Student: The target is a PEGA domain-containing protein from Massilia arenosa.

Target sequence: MSKGSGNAVAKSASKPVAKTGRVSLAVLPWGSVTVDGASKGVTPPLKTLNLAPGRHEIKITNPAYAPYTATVTVDEGKTVTVARNFAAPN

Starting nanobody, numbered sequentially: EVQLVESGGGLVQPGGSLRLSCTASGMIVSNNVMGWYRQAPGNQRELAATIFNSGYTFYADSVKGRFTISRDKNTVYLQMNSLKPEDTAVYYCHLADIYSDGSIKGYWGQGTQVTVSS

The two are predicted to dock like this:
Amino acid sequence: MSKGSGNAVAKSASKPVAKTGRVSLAVLPWGSVTVDGASKGVTPPLKTLNLAPGRHEIKITNPAYAPYTATVTVDEGKTVTVARNFAAPN
Amino acid sequence: EVQLVESGGGLVQPGGSLRLSCTASGMIVSNNVMGWYRQAPGNQRELAATIFNSGYTFYADSVKGRFTISRDKNTVYLQMNSLKPEDTAVYYCHLADIYSDGSIKGYWGQGTQVTVSS
Repeated sequence: MSKGSGNAVAKSASKPVAKTGRVSLAVLPWGSVTVDGASKGVTPPLKTLNLAPGRHEIKITNPAYAPYTATVTVDEGKTVTVARNFAAPN
Repeated sequence: EVQLVESGGGLVQPGGSLRLSCTASGMIVSNNVMGWYRQAPGNQRELAATIFNSGYTFYADSVKGRFTISRDKNTVYLQMNSLKPEDTAVYYCHLADIYSDGSIKGYWGQGTQVTVSS
């Protein structure tokens, strides 16, 4: 089986072997997390995301509150924190 | 369609206790979060406590140590001890159904009045 760098692996349904960065989630009391339109699960227990380097839109929803959206830049081997306390007093 | 029925509110003196209950009926998914929110006159609705179907809990700082949330399947309870006048509010039950595709649907109860007064 031949493997073309980046293309052959990508076309056979596996994602490119990517160097990744990390997003640490700190959400209270809880939220459903969507990254670039794709659902990633509920935090908690979800606490970290491994994402390709670059810009990502992170949407956090909880039906008792207005949605929260953050745009983050993920750098290879680094961690950025996305925090939202929905329960904070206004 | 989900329906939430609260009970247990009432009038109580400072330092007293009340136990709220809320039963959810209808199409409820297994991955869900129930909770209690409260709204005093002139204020925004605020969280008091939440509990996941897994048992994980969260409390607002203003009630921590005095209120205890618990659940039995689709019934959630709020044990409110050491009640203060500032706890006076309408208490609302909330249920969030969390679907496998990541979507969430939320439901509110009608509310039950809690009044803490001499």

Tutor: Every effect on binding here comes from computed structures and a calculated assessment of the interface, not from experiment.

Student: What do H94→F and G102→T, both in the nanobody's CDR3, do?

Tutor: Predicted binding is much weaker. H94 originally rests against target P63 and A64, and the backbone of G102 hydrogen-bonds to target S32. The variant has no reliable pose, so neither mutation can be singled out. The starting design remains the incumbent, the best so far.

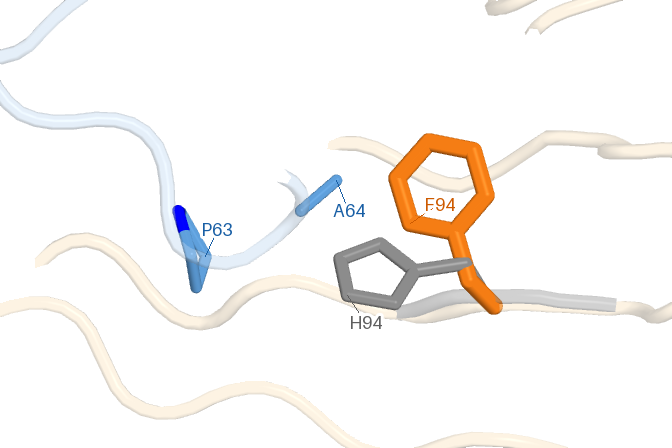
H94→F overlaid on the incumbent's pose near target P63 and A64, with the old side chain gray, the new one orange and target residues blue. These views use one predicted model apiece and draw its polar contacts as dashes; some don't hold up in repeat predictions, and the text doesn't count them.

Student: And H94→R with I98→G?

Tutor: Computed binding goes down sharply, and no dependable pose emerges. Arginine brings a long, charged chain to the small target residues P63 and A64, while glycine removes the side chain that covers target W30 and V42. Either could be costly.

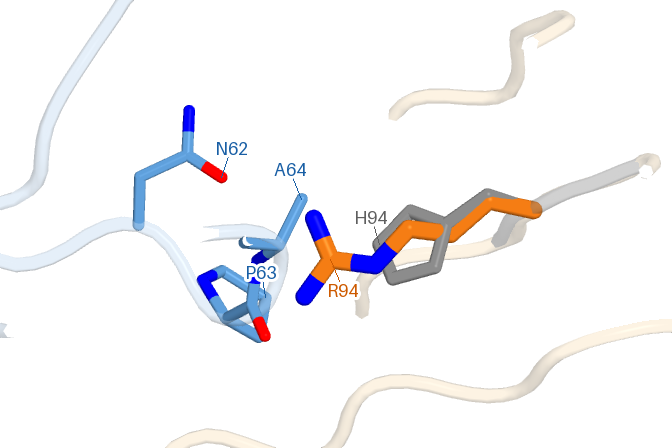
H94→R overlaid on the incumbent's pose beside target N62, P63 and A64.

Student: What about T50→F and F58→L in CDR2?

Tutor: This variant is predicted to bind far worse. In the incumbent, T50 only grazes target P29, while F58 lies against target L28 and P29. Added bulk at 50 might crowd that loop, and leucine lacks the flat ring face, but the new pose is too uncertain to tell.

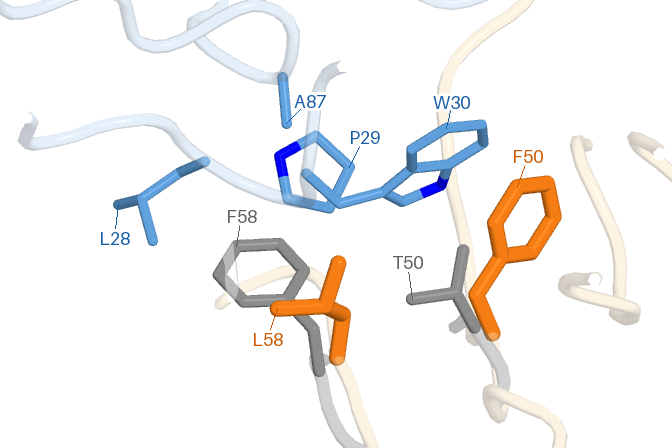
F58→L and T50→F overlaid on the incumbent's pose near target L28, P29, W30 and A87.

Student: How do V33→I in CDR1 and Y56→I in CDR2 fare?

Tutor: The pair is expected to hurt badly. V33 contacts target W30, and Y56 sits against target P44, a favorable pairing of aromatic ring and proline. With no trustworthy pose for the variant, the two effects can't be separated.

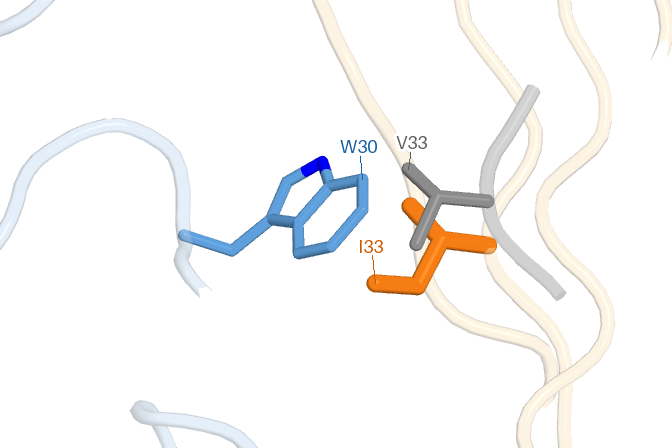
V33→I beside target W30.

Student: What does A96→V in CDR3 do?

Tutor: Computed binding goes up, and this becomes the incumbent. Valine touches target W30 and P63 just as alanine does, and its extra methyl groups probably fill the space between those rings better. Nearby, binder I104 gains contact with target T61, though binder I98 loses target W30.

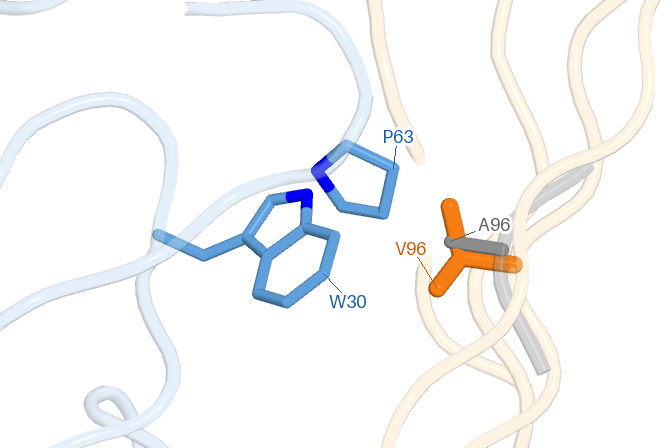
A96→V with target W30 and P63.

Student: On that background, what about V33→I with D97→N?

Tutor: Predicted binding is much stronger, so both are carried forward. I33 keeps the contact with target W30, perhaps covering more of its ring. Position 97 in CDR3 has no stable target contact before or after, so any benefit from removing its charge is likely indirect. The credit can't be divided, but isoleucine is evidently acceptable at 33, which casts suspicion on the earlier Y56→I.

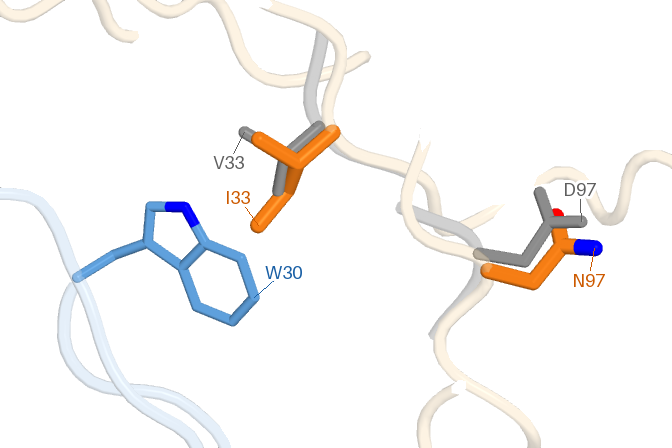
V33→I and D97→N, with target W30.

Student: And K105→P with G106→S in CDR3?

Tutor: Together they are predicted to be helpful, giving a new incumbent. G106 only brushes target P63, whereas serine settles against it. Neither lysine nor proline at 105 holds a target contact, though proline may stiffen the loop. Binder F58 also gains target A87 and binder I98 regains target W30, while binder H94 loses target A64.

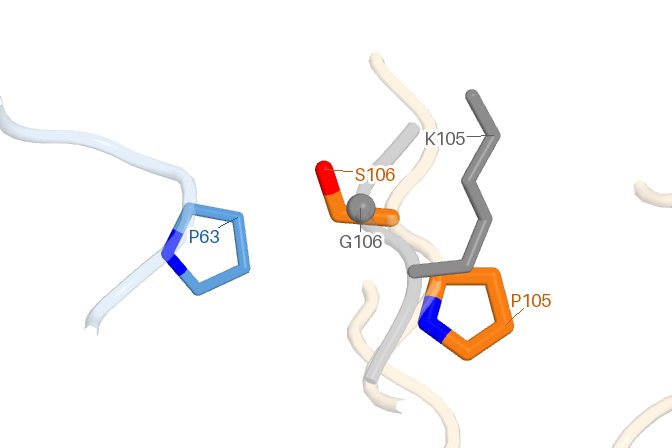
G106→S and K105→P, with target P63.

Student: What happens with I33→P and I104→F?

Tutor: Computed binding drops steeply. Proline at 33 hardly reaches target W30, and binder F52 loses target P44. F104 touches the same target residues as isoleucine, S32, T61 and P63. The thinner cover on W30 is a plausible cause, though the larger ring at 104 may contribute.

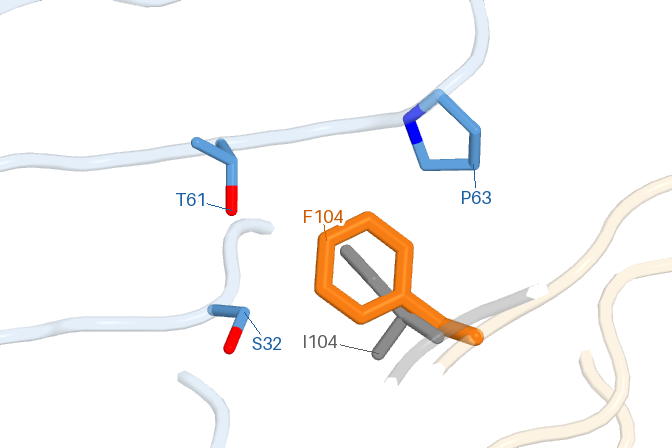
I104→F with target S32, T61 and P63.

Student: How about F58→Y alone?

Tutor: It is predicted to be harmless but no improvement, so the incumbent stays. Tyrosine keeps target L28 and P29 but loses A87, and the incumbent's hydrogen bond from binder Y56 to the backbone of target P29 disappears. The retained ring seems to supply most of what this position needs.

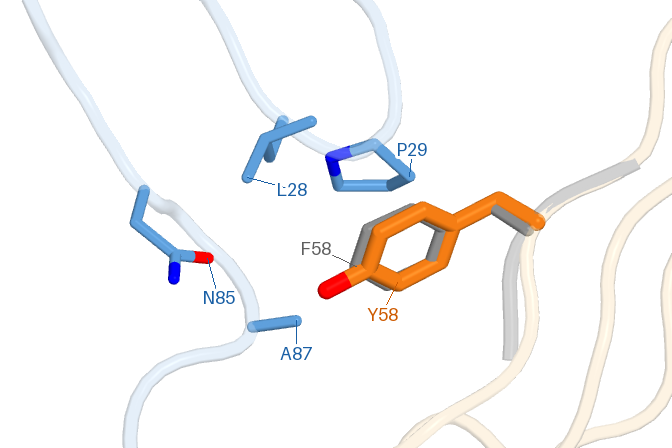
F58→Y among target L28, P29, N85 and A87.

Student: And I33→M with I104→S?

Tutor: The variant is predicted to bind much worse, and its placement is unreliable. Methionine swaps a branched side chain for a flexible one at target W30. Serine removes most of the nonpolar surface that meets target S32, T61 and P63. Either change could loosen the fit.

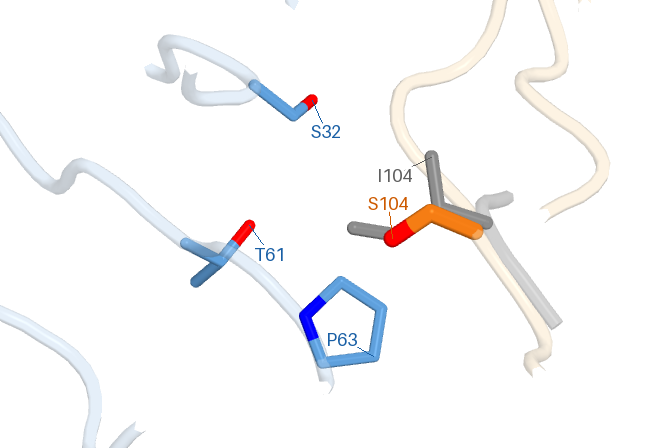
I104→S overlaid on the incumbent's pose near target S32, T61 and P63.

Student: What if F58→Y comes with Y99→F in CDR3?

Tutor: Predicted binding is essentially unchanged, and neither is kept. Y58 again holds target L28 and P29 without A87. Position 99 makes no lasting target contact with either ring. A hydrogen bond appears between binder Q44 and target N90, with no evident net benefit.

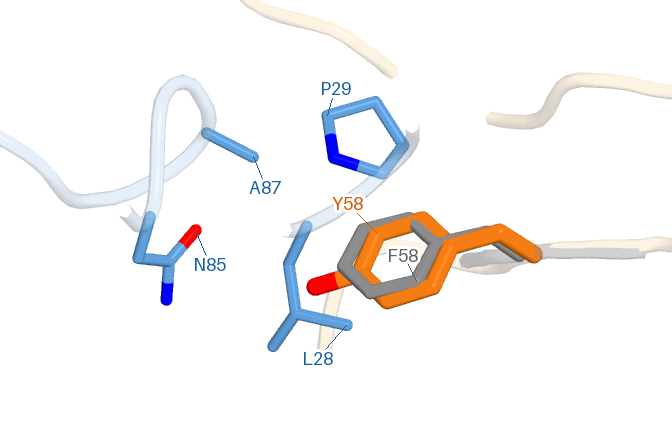
F58→Y with target L28, P29, N85 and A87.

Student: What does G102→H do?

Tutor: It is predicted to be very harmful. The incumbent's glycine only skims target S32 and S39. Histidine presses against S39 and hydrogen-bonds to it, but binder I98 loses target W30, and binder I104 loses target S32 and T61. The side chain seems to displace CDR3, giving up established packing for a peripheral bond.

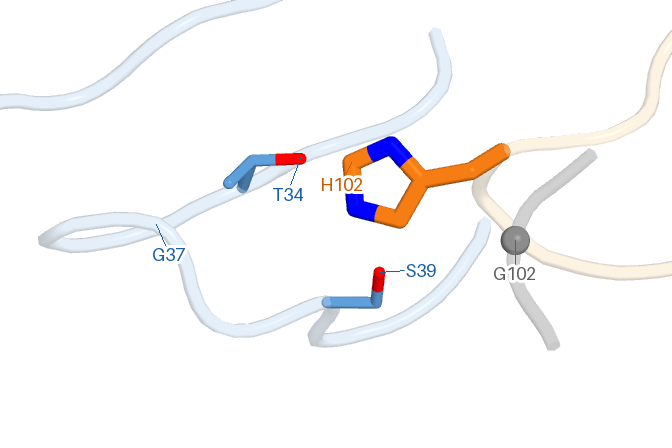
G102→H near target T34, G37 and S39.

Student: And F52→N in CDR2?

Tutor: Predicted binding is weaker. Phenylalanine spans target W30 and P44, while the smaller, polar asparagine holds neither. Binder Y56 also loses its hydrogen bond to target P29, and binder I98 loses target W30. This suggests the ring both covers nonpolar surface and steadies other contacts.

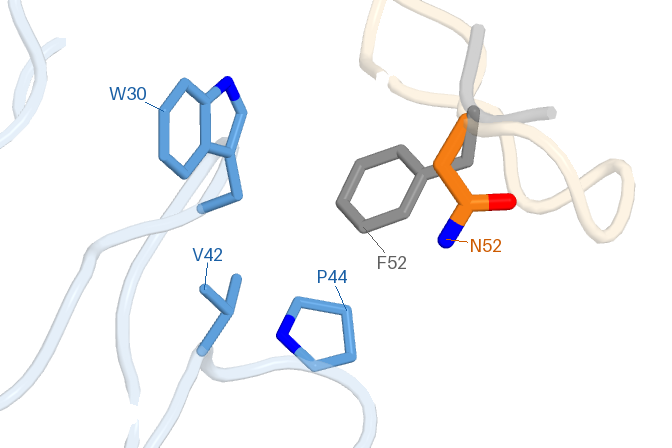
F52→N near target W30, V42 and P44.

Student: What about F52→W with I104→F?

Tutor: Computed binding goes down heavily, with no credible pose. Both mutations enlarge side chains already touching the target, at W30 and P44 for position 52 and at S32, T61 and P63 for 104. Crowding is a reasonable guess. Both variants containing F104 fare poorly, but neither isolates it.

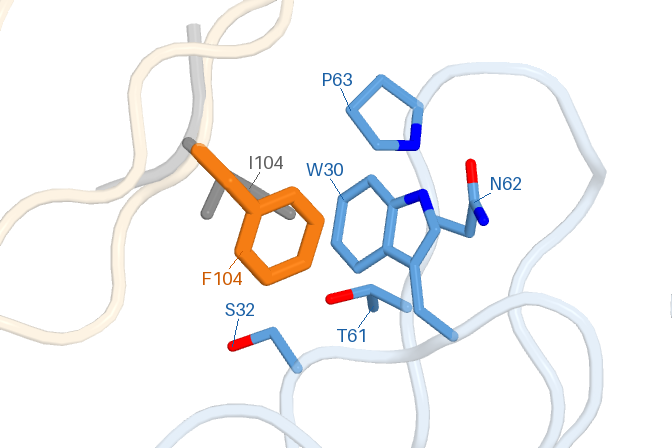
I104→F overlaid on the incumbent's pose near target W30, S32, T61, N62 and P63.

Student: How do D101→Y and G102→E in CDR3 fare?

Tutor: They are expected to hurt a great deal. D101 only just reaches target S39, and G102 lightly touches target S32 and S39. The variant yields no reliable pose, but the result fits the idea that this turn has little room for a side chain at 102.

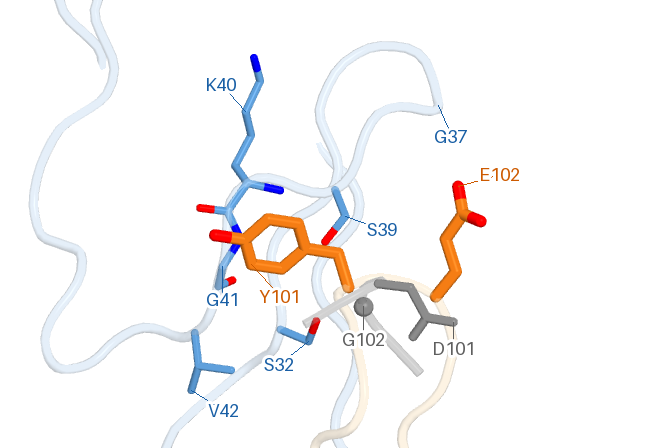
D101→Y and G102→E overlaid on the incumbent's pose near target S32, S39, K40 and V42.

Student: And F52→L with G102→L?

Tutor: Predicted binding is far weaker. L52 still meets target W30 and P44, and L102 now lies against target S39 and G41, but binder Y56 loses its hydrogen bond to target P29. The contacts alone hardly explain so large a drop. Position 102 is suspect, given histidine's effect there, though losing the ring at 52 may matter too.

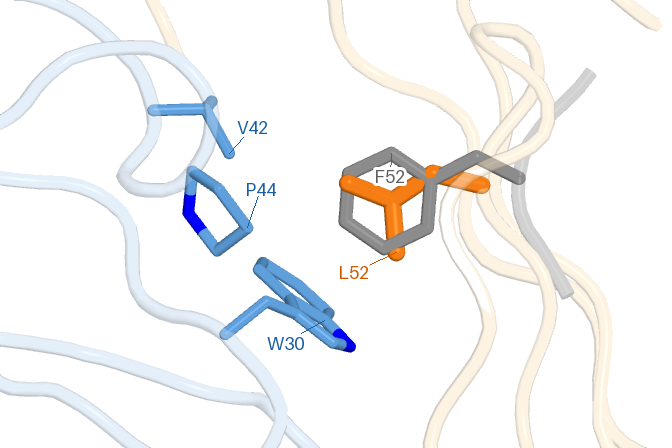
F52→L with target W30, V42 and P44.

Student: What do F58→W and V96→A do?

Tutor: This variant is predicted to bind far worse and has no convincing pose. Alanine undoes the earlier gain against target W30 and P63. Tryptophan may be too large where phenylalanine meets target L28, P29 and A87, but its own effect is unresolved.

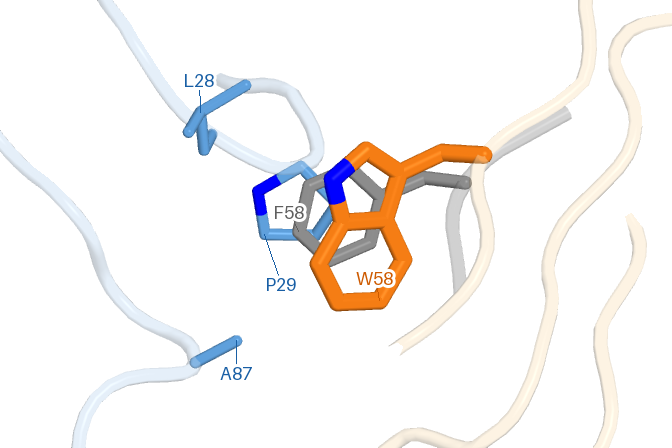
F58→W overlaid on the incumbent's pose near target L28, P29 and A87.

Student: Which design is best overall?

Tutor: The one carrying V33→I, A96→V, D97→N, K105→P and G106→S. It is predicted to bind far better than the start, with a confidently modelled interface.

Its sequence is: EVQLVESGGGLVQPGGSLRLSCTASGMIVSNNIMGWYRQAPGNQRELAATIFNSGYTFYADSVKGRFTISRDKNTVYLQMNSLKPEDTAVYYCHLVNIYSDGSIPSYWGQGTQVTVSS

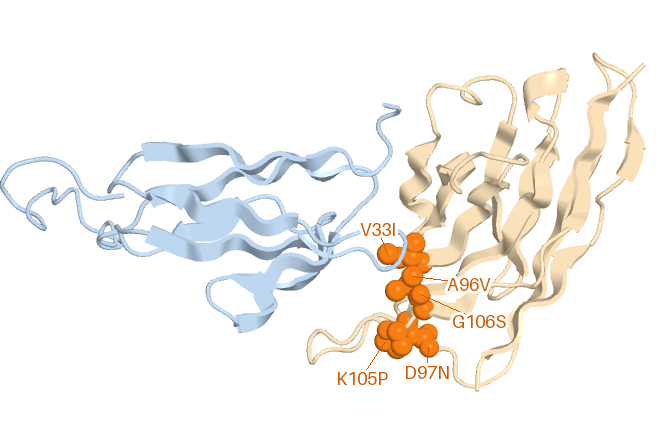
The whole final complex, with the target pale blue, the binder pale orange and side chains that differ from the start as orange spheres.

Student: So what does this target want from a binder?

Tutor: The predictions favor close, mostly nonpolar packing around its exposed W30 and prolines. Target W30 is covered by branched aliphatic side chains at binder positions 33, 96 and 98, plus F52. Target P63 takes binder V96, I104 and a small serine at 106.

Aromatic rings suit the target's other prolines. Binder F52 and Y56 meet P44, with Y56 also hydrogen-bonding to the backbone of P29, and either phenylalanine or tyrosine at 58 covers target L28 and P29. In the binder's framework, Y37 and W108 rest on target A64, and L47 on target P29 and A87, though none of these is varied.

The predictions favor keeping glycine at binder position 102 and avoiding a small polar residue at 52. Replacing H94, Y56 or I104, or putting tryptophan at 52 or 58, also looks risky, although that evidence comes only from paired mutations. A new hydrogen bond at the edge is not expected to make up for disturbed packing at the center.